A proline juts from a loop just past a short helix on the surface of the target, a PemK-like, MazF-like toxin of a type II toxin-antitoxin system from Bacillota. The starting design, a helical minibinder of 64 residues, lay across this helix and loop and reached a second loop near the target's C-terminal end. All structures and binding outcomes described here were predicted by computation, and none was measured.

Target sequence: MKPEPNYIYTIKDKFFVEYPDPSLKFNKGGGRPHYYAFEDKENDQILWMIPMSTKIEKFEAILKNREEQKKPKDIAHVCTVGNRKSAFVIQDMFPVTKDYILDNYRIKGEPLKLLEKKDIQAINGKAERIHSLIKKGKRFAKHQVDTQGIENSLNEKLKKDQIRKLKFAQKQNMDR

Starting binder sequence: MLTPAERRFLRALQELAREYPDVDVSLDEYLQLFRLYARYYGGGEEEALRAFLARMRARFERYR

Folding the sequences together gives this model.
Amino acid sequence: MKPEPNYIYTIKDKFFVEYPDPSLKFNKGGGRPHYYAFEDKENDQILWMIPMSTKIEKFEAILKNREEQKKPKDIAHVCTVGNRKSAFVIQDMFPVTKDYILDNYRIKGEPLKLLEKKDIQAINGKAERIHSLIKKGKRFAKHQVDTQGIENSLNEKLKKDQIRKLKFAQKQNMDR
Amino acid sequence: MLTPAERRFLRALQELAREYPDVDVSLDEYLQLFRLYARYYGGGEEEALRAFLARMRARFERYR
């Protein structure tokens, strides 16, 4: 499948088996919703995912507390999608390749998509700033996903797959 | 109904959680991951247990 930004997806269990990071929220049978925010600017095969949560009061309280302490509120965004409030837990964003995407997250059989432009812009802006901190190795939460370790592993797998495809194509040309 | 390897996994996970007290460990979620890993592992269940615990410890080390 070809993932499109602003849609919500489920992630294959094999991703969490390969990266059992305690800062990641794993699937419980049905799969958790993840917002596809953007492609990585340096590698278009890397897709940045933001986990979503129904714990609205928790994240609203966190954002209120950060505002009172004059701290950045980039770590989360709360808005309505599909007639229900959701928290986009931007601080827990992580990279995948399309091979780890299982399916569209669906409500009543329909793929869920974030439509409101102001919310898309807010989430993308916050996500770009958090992504910049990740790339700089900066700490912005007590416990963070090992995003650099995951990204390095994904890049190694992409290199191996590219090499295998080139060798297969070379063999096909020789067998002509 | 837990298998012997699953019971040993949960005990090891509880020990790992004590080693990293600031990490909030969901026993249920990690048990589900172990079951998935063991299902696709090409060796015996005890070898799968040791291999998956090593993989988890590698991810937990950042939280020391």

The first step put phenylalanine in place of Leu36, in the binder's second helix, and lysine in place of Phe60, in its third. The pair was predicted to be deleterious, and the starting design remained the current lead. Leu36 had rested on the target's Asp13 and Val17, and Phe60 on its Pro22. The mutant could not be placed reliably, so crowding by the new ring and a charge beside the proline were only possible explanations.

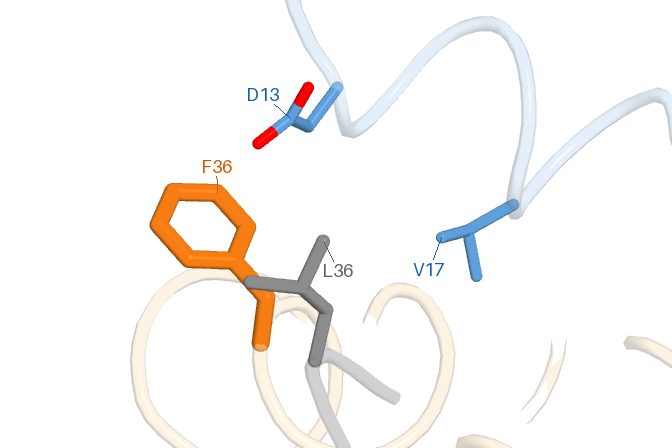
Phenylalanine in place of Leu36 near the target's Asp13 and Val17, with the old side chain gray, the new one orange and target residues blue. Dashes in these pictures mark polar contacts in a single prediction; the text goes by what most predictions agree on, which may be fewer bonds.

Tyrosine in place of Gln32 in the second helix, with tryptophan in place of Arg59 in the third, was predicted to be beneficial, and both were carried forward. Gln32 had made no consistent contact, whereas Tyr32 touched and hydrogen-bonded to the target's Asp13. Trp59 gave up the arginine's salt bridge to the target's Asp146, but still lay along Tyr19, Pro20 and Asp21 and now reached Gly149 and Ile150. Its broad indole thus spanned two segments of the target, although this step could not apportion the credit.

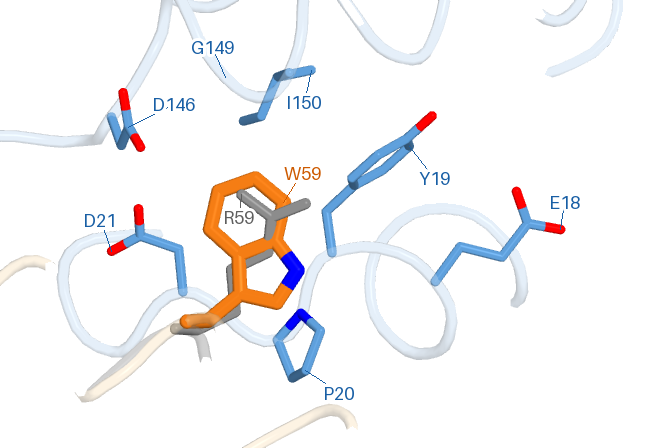
Tryptophan in place of Arg59, with the target's Tyr19, Pro20, Asp21, Asp146, Gly149 and Ile150.

Next came valine in place of Leu33 and methionine in place of Tyr37, both in the second helix, with a deleterious predicted effect. Leu33 had covered the target's Phe16, Val17 and Phe26, and Tyr37 its Val17. No trustworthy complex emerged, though a shorter side chain and a lost ring might have weakened this hydrophobic patch.

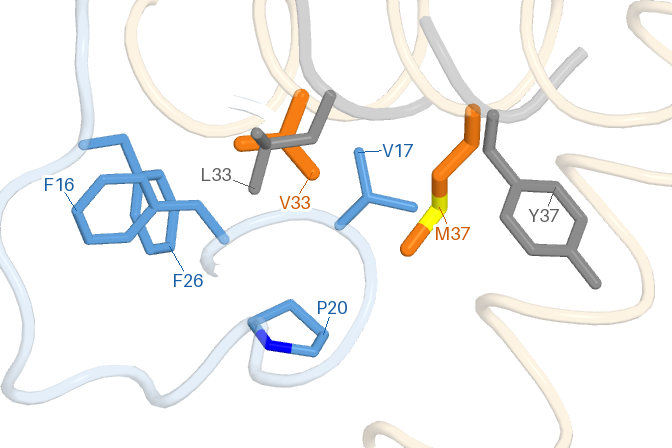
Valine in place of Leu33 and methionine in place of Tyr37, near the target's Phe16, Val17, Pro20 and Phe26.

Lysine in place of Glu29, early in the second helix, was predicted to be strongly beneficial and joined the current lead. The glutamate had lain against the target's Phe26 and Lys28. The lysine kept Phe26 and hydrogen-bonded to the backbone of the target's Asp21 and Leu24. Exposed loop carbonyls suit an ammonium group and offer a carboxylate nothing, which probably explained the gain. The binder's Trp59 also acquired a hydrogen bond to the target's Asp21.

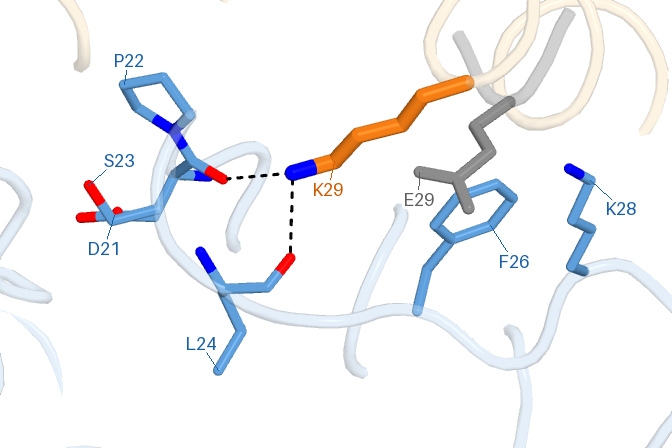
Lysine in place of Glu29, with the target's Asp21, Leu24, Phe26 and Lys28.

The fifth step introduced leucine in place of Val23, in the loop before the second helix, and leucine in place of Tyr40, late in that helix. This was predicted to be beneficial, and both leucines were kept. Leu23 met the target's Pro22 as the valine had, while Leu40 settled against the target's Lys14, where the tyrosine had found no lasting partner. The binder's Lys29 added a hydrogen bond to the target's Pro22 backbone, and its Tyr41 one to Glu18, while its Tyr32 let go of Asp13. Either leucine might have improved the fit.

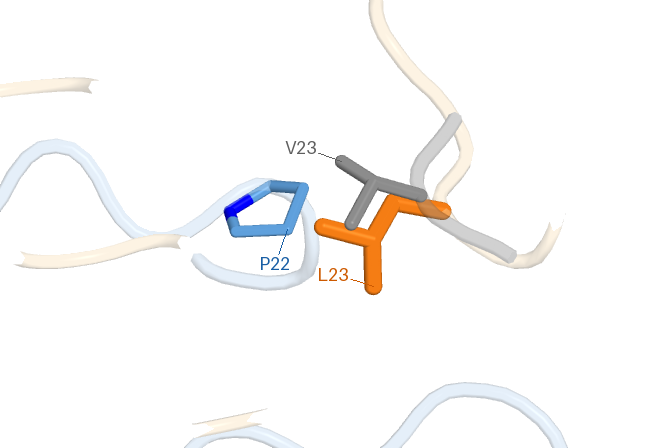
Leucine in place of Val23, beside the target's Pro22.

On its own, methionine in place of Tyr37 was predicted to be deleterious. Both side chains touched the target's Val17, and the binder's Tyr32 even regained its bond to the target's Asp13, so the contacts did not explain the loss. A rigid ring may simply have covered the valine better.

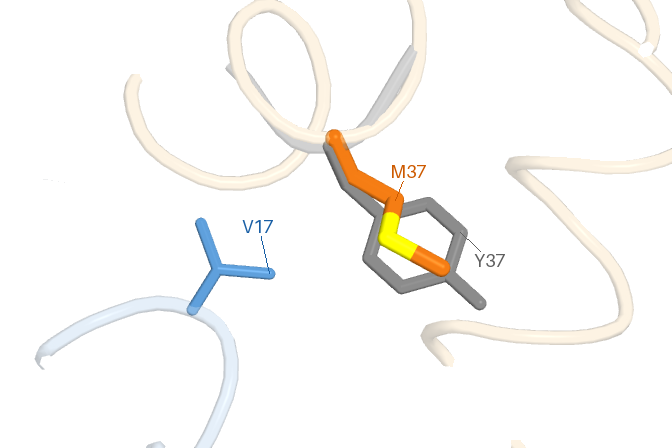
Methionine in place of Tyr37, beside the target's Val17.

The prediction was also deleterious for methionine in place of Tyr37 combined with arginine in place of Ala58, in the third helix. Met37 again met the target's Val17, and neither residue at position 58 engaged the target. The binder's Lys29 and Trp59 lost their hydrogen bonds to the target's Pro22 and Asp21, respectively. The arginine apparently did nothing to rescue the methionine.

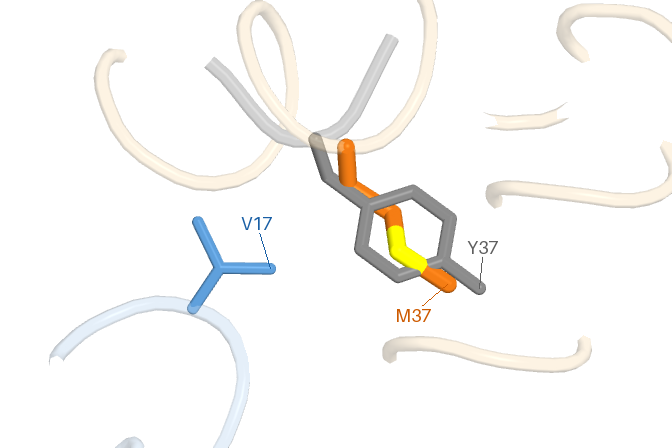
Methionine in place of Tyr37, from the double mutant, with the target's Val17.

Methionine in place of Leu40, with phenylalanine in place of Tyr63 at the end of the third helix, was predicted to be neutral, and the current lead stood. Met40 still touched the target's Lys14. Phe63 kept the ring's contacts with the target's Asp21, Pro22 and Asp146, but lost the hydrogen bonds to Asp21 and to the backbone of Gln144 and Asp146. The hydroxyl therefore seemed dispensable, unless the methionine had offset its loss.

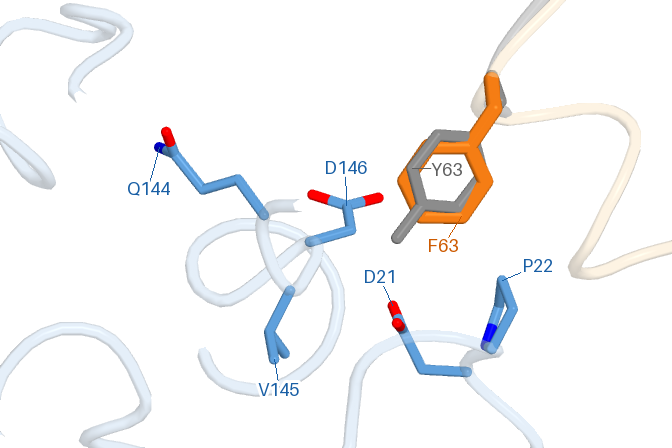
Phenylalanine in place of Tyr63, with the target's Asp21, Pro22, Gln144 and Asp146.

Tyrosine in place of Trp59 was predicted to be strongly deleterious. The smaller ring stayed on the target's Tyr19, Pro20 and Asp21, but no longer reached Gly149 or Ile150 and made no hydrogen bond to Asp21. As a single mutation, this argued that the indole's reach, and perhaps its NH donor, mattered greatly.

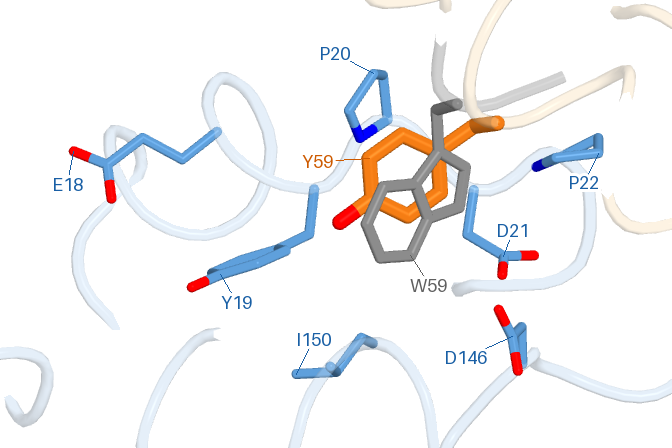
Tyrosine in place of Trp59, with the target's Tyr19, Pro20, Asp21 and Ile150.

In the third helix, aspartate in place of Phe52 and leucine in place of Tyr63 were together predicted to be deleterious. Phe52 had covered the target's Val17 and Pro20, and the aspartate, poorly matched to that nonpolar surface, engaged neither. Leu63 retained the target's Pro22 and Asp146 but lost Asp21 and the tyrosine's hydrogen bonds. Either missing ring could have been responsible.

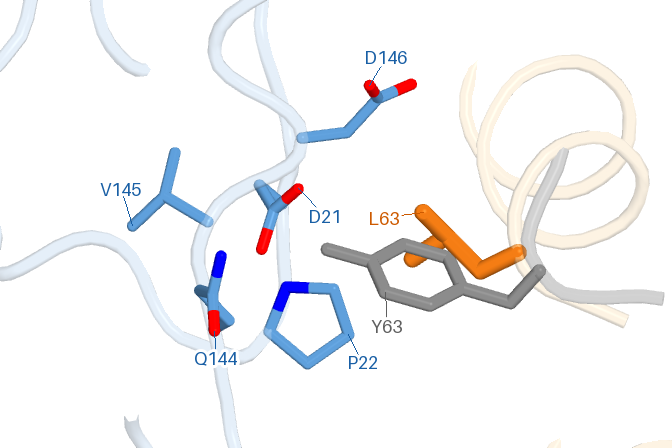
Leucine in place of Tyr63, with the target's Asp21, Pro22, Gln144 and Asp146.

Another step paired isoleucine in place of Leu40 with phenylalanine in place of Trp59, and was predicted to be deleterious. Ile40 preserved the contact with the target's Lys14. Phe59, like the tyrosine, fell short of the target's Gly149 and Ile150 and had no hydrogen bond to Asp21, making it the likelier cause.

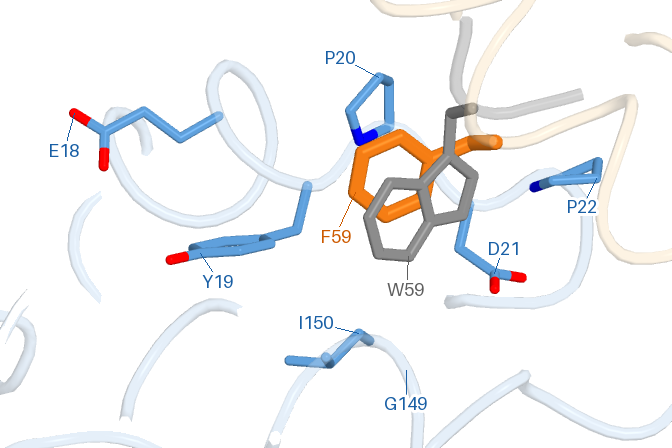
Phenylalanine in place of Trp59, with the target's Tyr19, Pro20, Asp21, Gly149 and Ile150.

Leucine in place of Tyr30 and phenylalanine in place of Tyr41, toward opposite ends of the second helix, drew a strongly deleterious prediction. Tyr30 had both leaned on the target's Pro20 and hydrogen-bonded to its backbone, and Tyr41 had bonded to the target's Glu18. Neither replacement could donate a side-chain hydrogen bond, and neither stayed in contact.

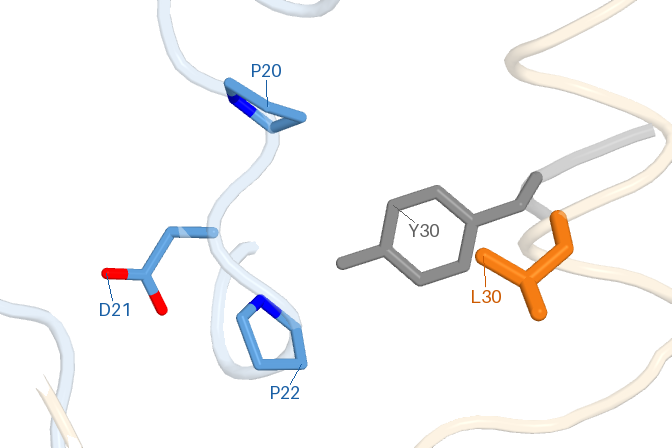
Leucine in place of Tyr30, near the target's Pro20, Asp21 and Pro22.

With histidine in place of Lys29 and tyrosine in place of Phe60, the predicted effect was strongly deleterious. Tyr60 sat on the target's Pro22 as before. His29 kept the target's Phe26 but lost the bonds to the backbone of Asp21, Pro22 and Leu24. A shorter, mostly uncharged imidazole was presumably a poor substitute for the ammonium group, though the tyrosine was not tested separately.

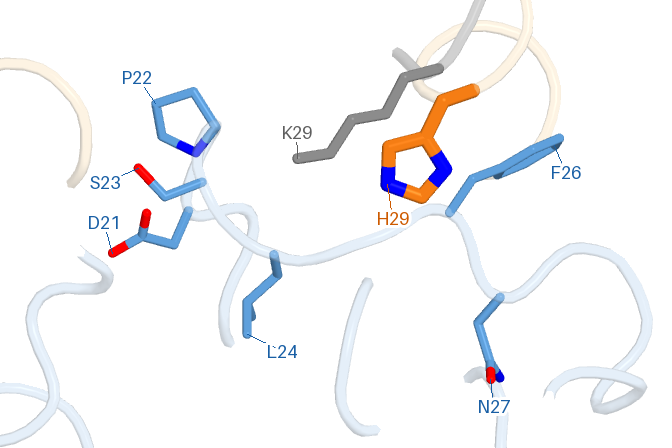
Histidine in place of Lys29, with the target's Asp21, Pro22, Leu24 and Phe26.

Phenylalanine in place of Tyr37, alongside tyrosine in place of Trp59, was predicted to be strongly deleterious. Phe37 held on to the target's Val17, while Tyr59 again missed the target's Gly149 and Ile150. Since Tyr59 alone had fared similarly, little could be inferred about the phenylalanine.

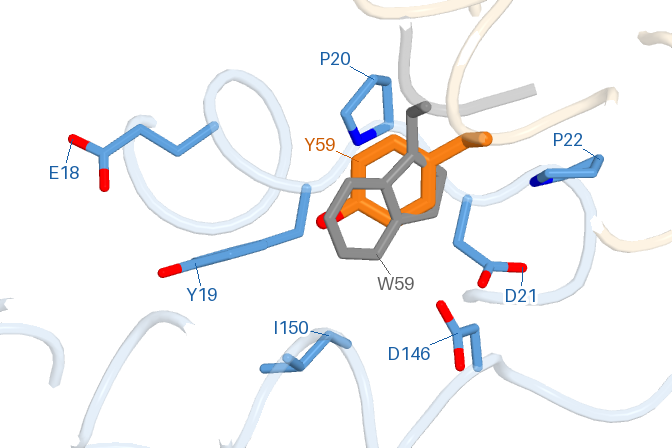
Tyrosine in place of Trp59, from the double mutant, with the target's Tyr19, Pro20, Asp21 and Ile150.

Glutamine in place of Asp24, in the binder's loop, with phenylalanine in place of Tyr41 was predicted to be neutral and was not adopted. The aspartate had only grazed the target's Pro22 and His143, whereas the longer glutamine hydrogen-bonded to His143. Phe41 again lost the target's Glu18. The changes may have cancelled, or both mattered little, but either reading pointed to Leu30 as the main liability in the earlier pairing with Phe41.

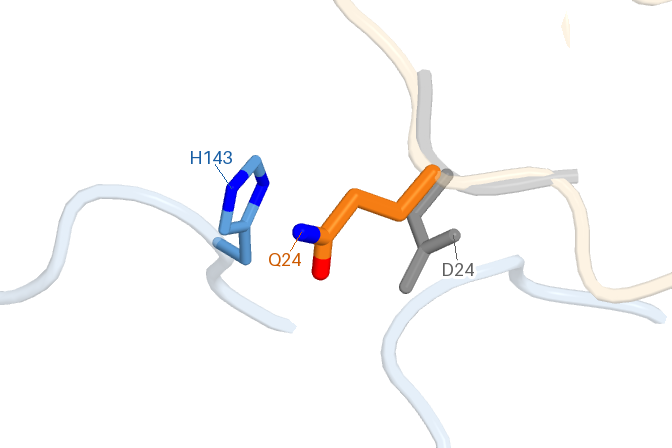
Glutamine in place of Asp24, beside the target's His143.

Isoleucine in place of Leu33 was predicted to be strongly deleterious. It still touched the target's Phe16 and Val17, but the binder's Leu36 and Phe52 both came away from that valine, and its Tyr41 from Glu18. Branching next to the backbone probably disturbed the packing of the whole patch, which would also fit the earlier result with valine here.

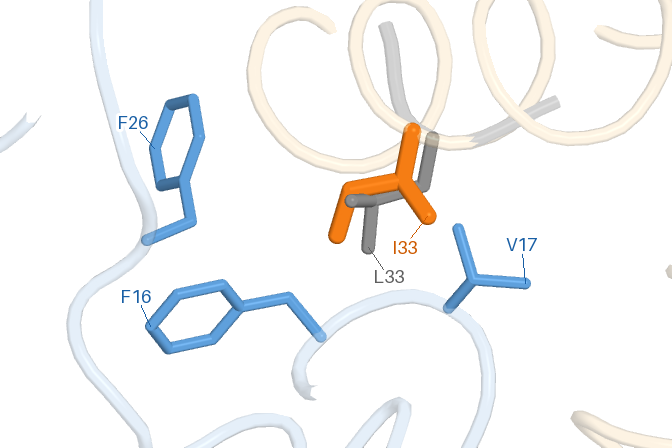
Isoleucine in place of Leu33, with the target's Phe16, Val17 and Phe26.

Leucine in place of Tyr41 and alanine in place of Phe52 were jointly predicted to be strongly deleterious. Leu41 could not bond to the target's Glu18, and Ala52 was too small to reach its Val17 and Pro20. Because the Tyr41 hydroxyl had been lost in neutral steps or its bond broken without penalty, the missing Phe52 ring seemed the likelier cause, though neither mutation was isolated.

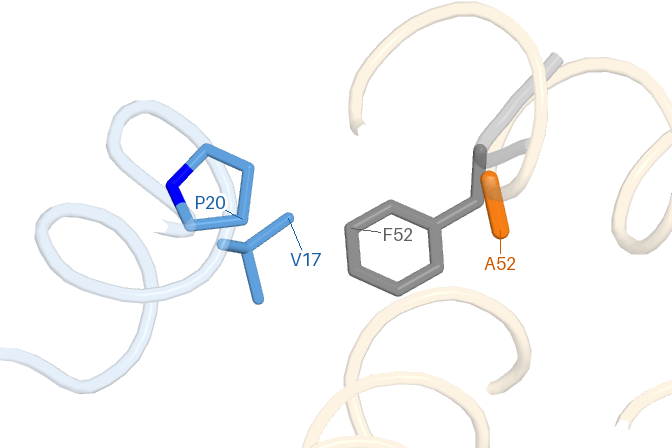
Alanine in place of Phe52, near the target's Val17 and Pro20.

The best design was thus the lead from the fifth step, carrying Leu23, Lys29, Tyr32, Leu40 and Trp59. It had a confidently modelled interface and was predicted to bind far better than the start.

Final binder sequence: MLTPAERRFLRALQELAREYPDLDVSLDKYLYLFRLYARLYGGGEEEALRAFLARMRAWFERYR

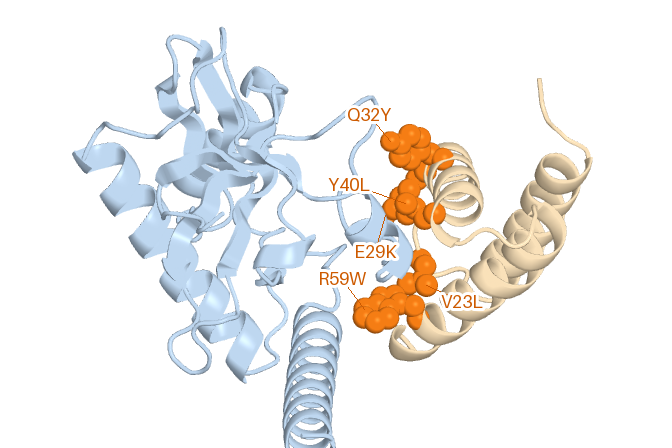
The whole final complex, with the target pale blue, the binder pale orange and side chains that differ from the start as orange spheres.

The predictions favored a binder that enclosed the target's Pro20 and Pro22 loop in aromatic and nonpolar side chains while donating hydrogen bonds to its backbone. The clearest preferences were lysine at binder position 29 for the loop carbonyls, tryptophan at 59 to span from that loop to the target's Gly149 and Ile150, and leucine at 33 with tyrosine at 37 over the target's Val17. Paired mutations suggested keeping the binder's Tyr30 and Phe52 on Pro20 and a ring at 63, while positions 24, 40 and 41 looked more tolerant. The choices to avoid were a smaller ring at 59, glutamate and probably histidine at 29, beta-branching at 33, methionine at 37, and probably small or charged residues at 52.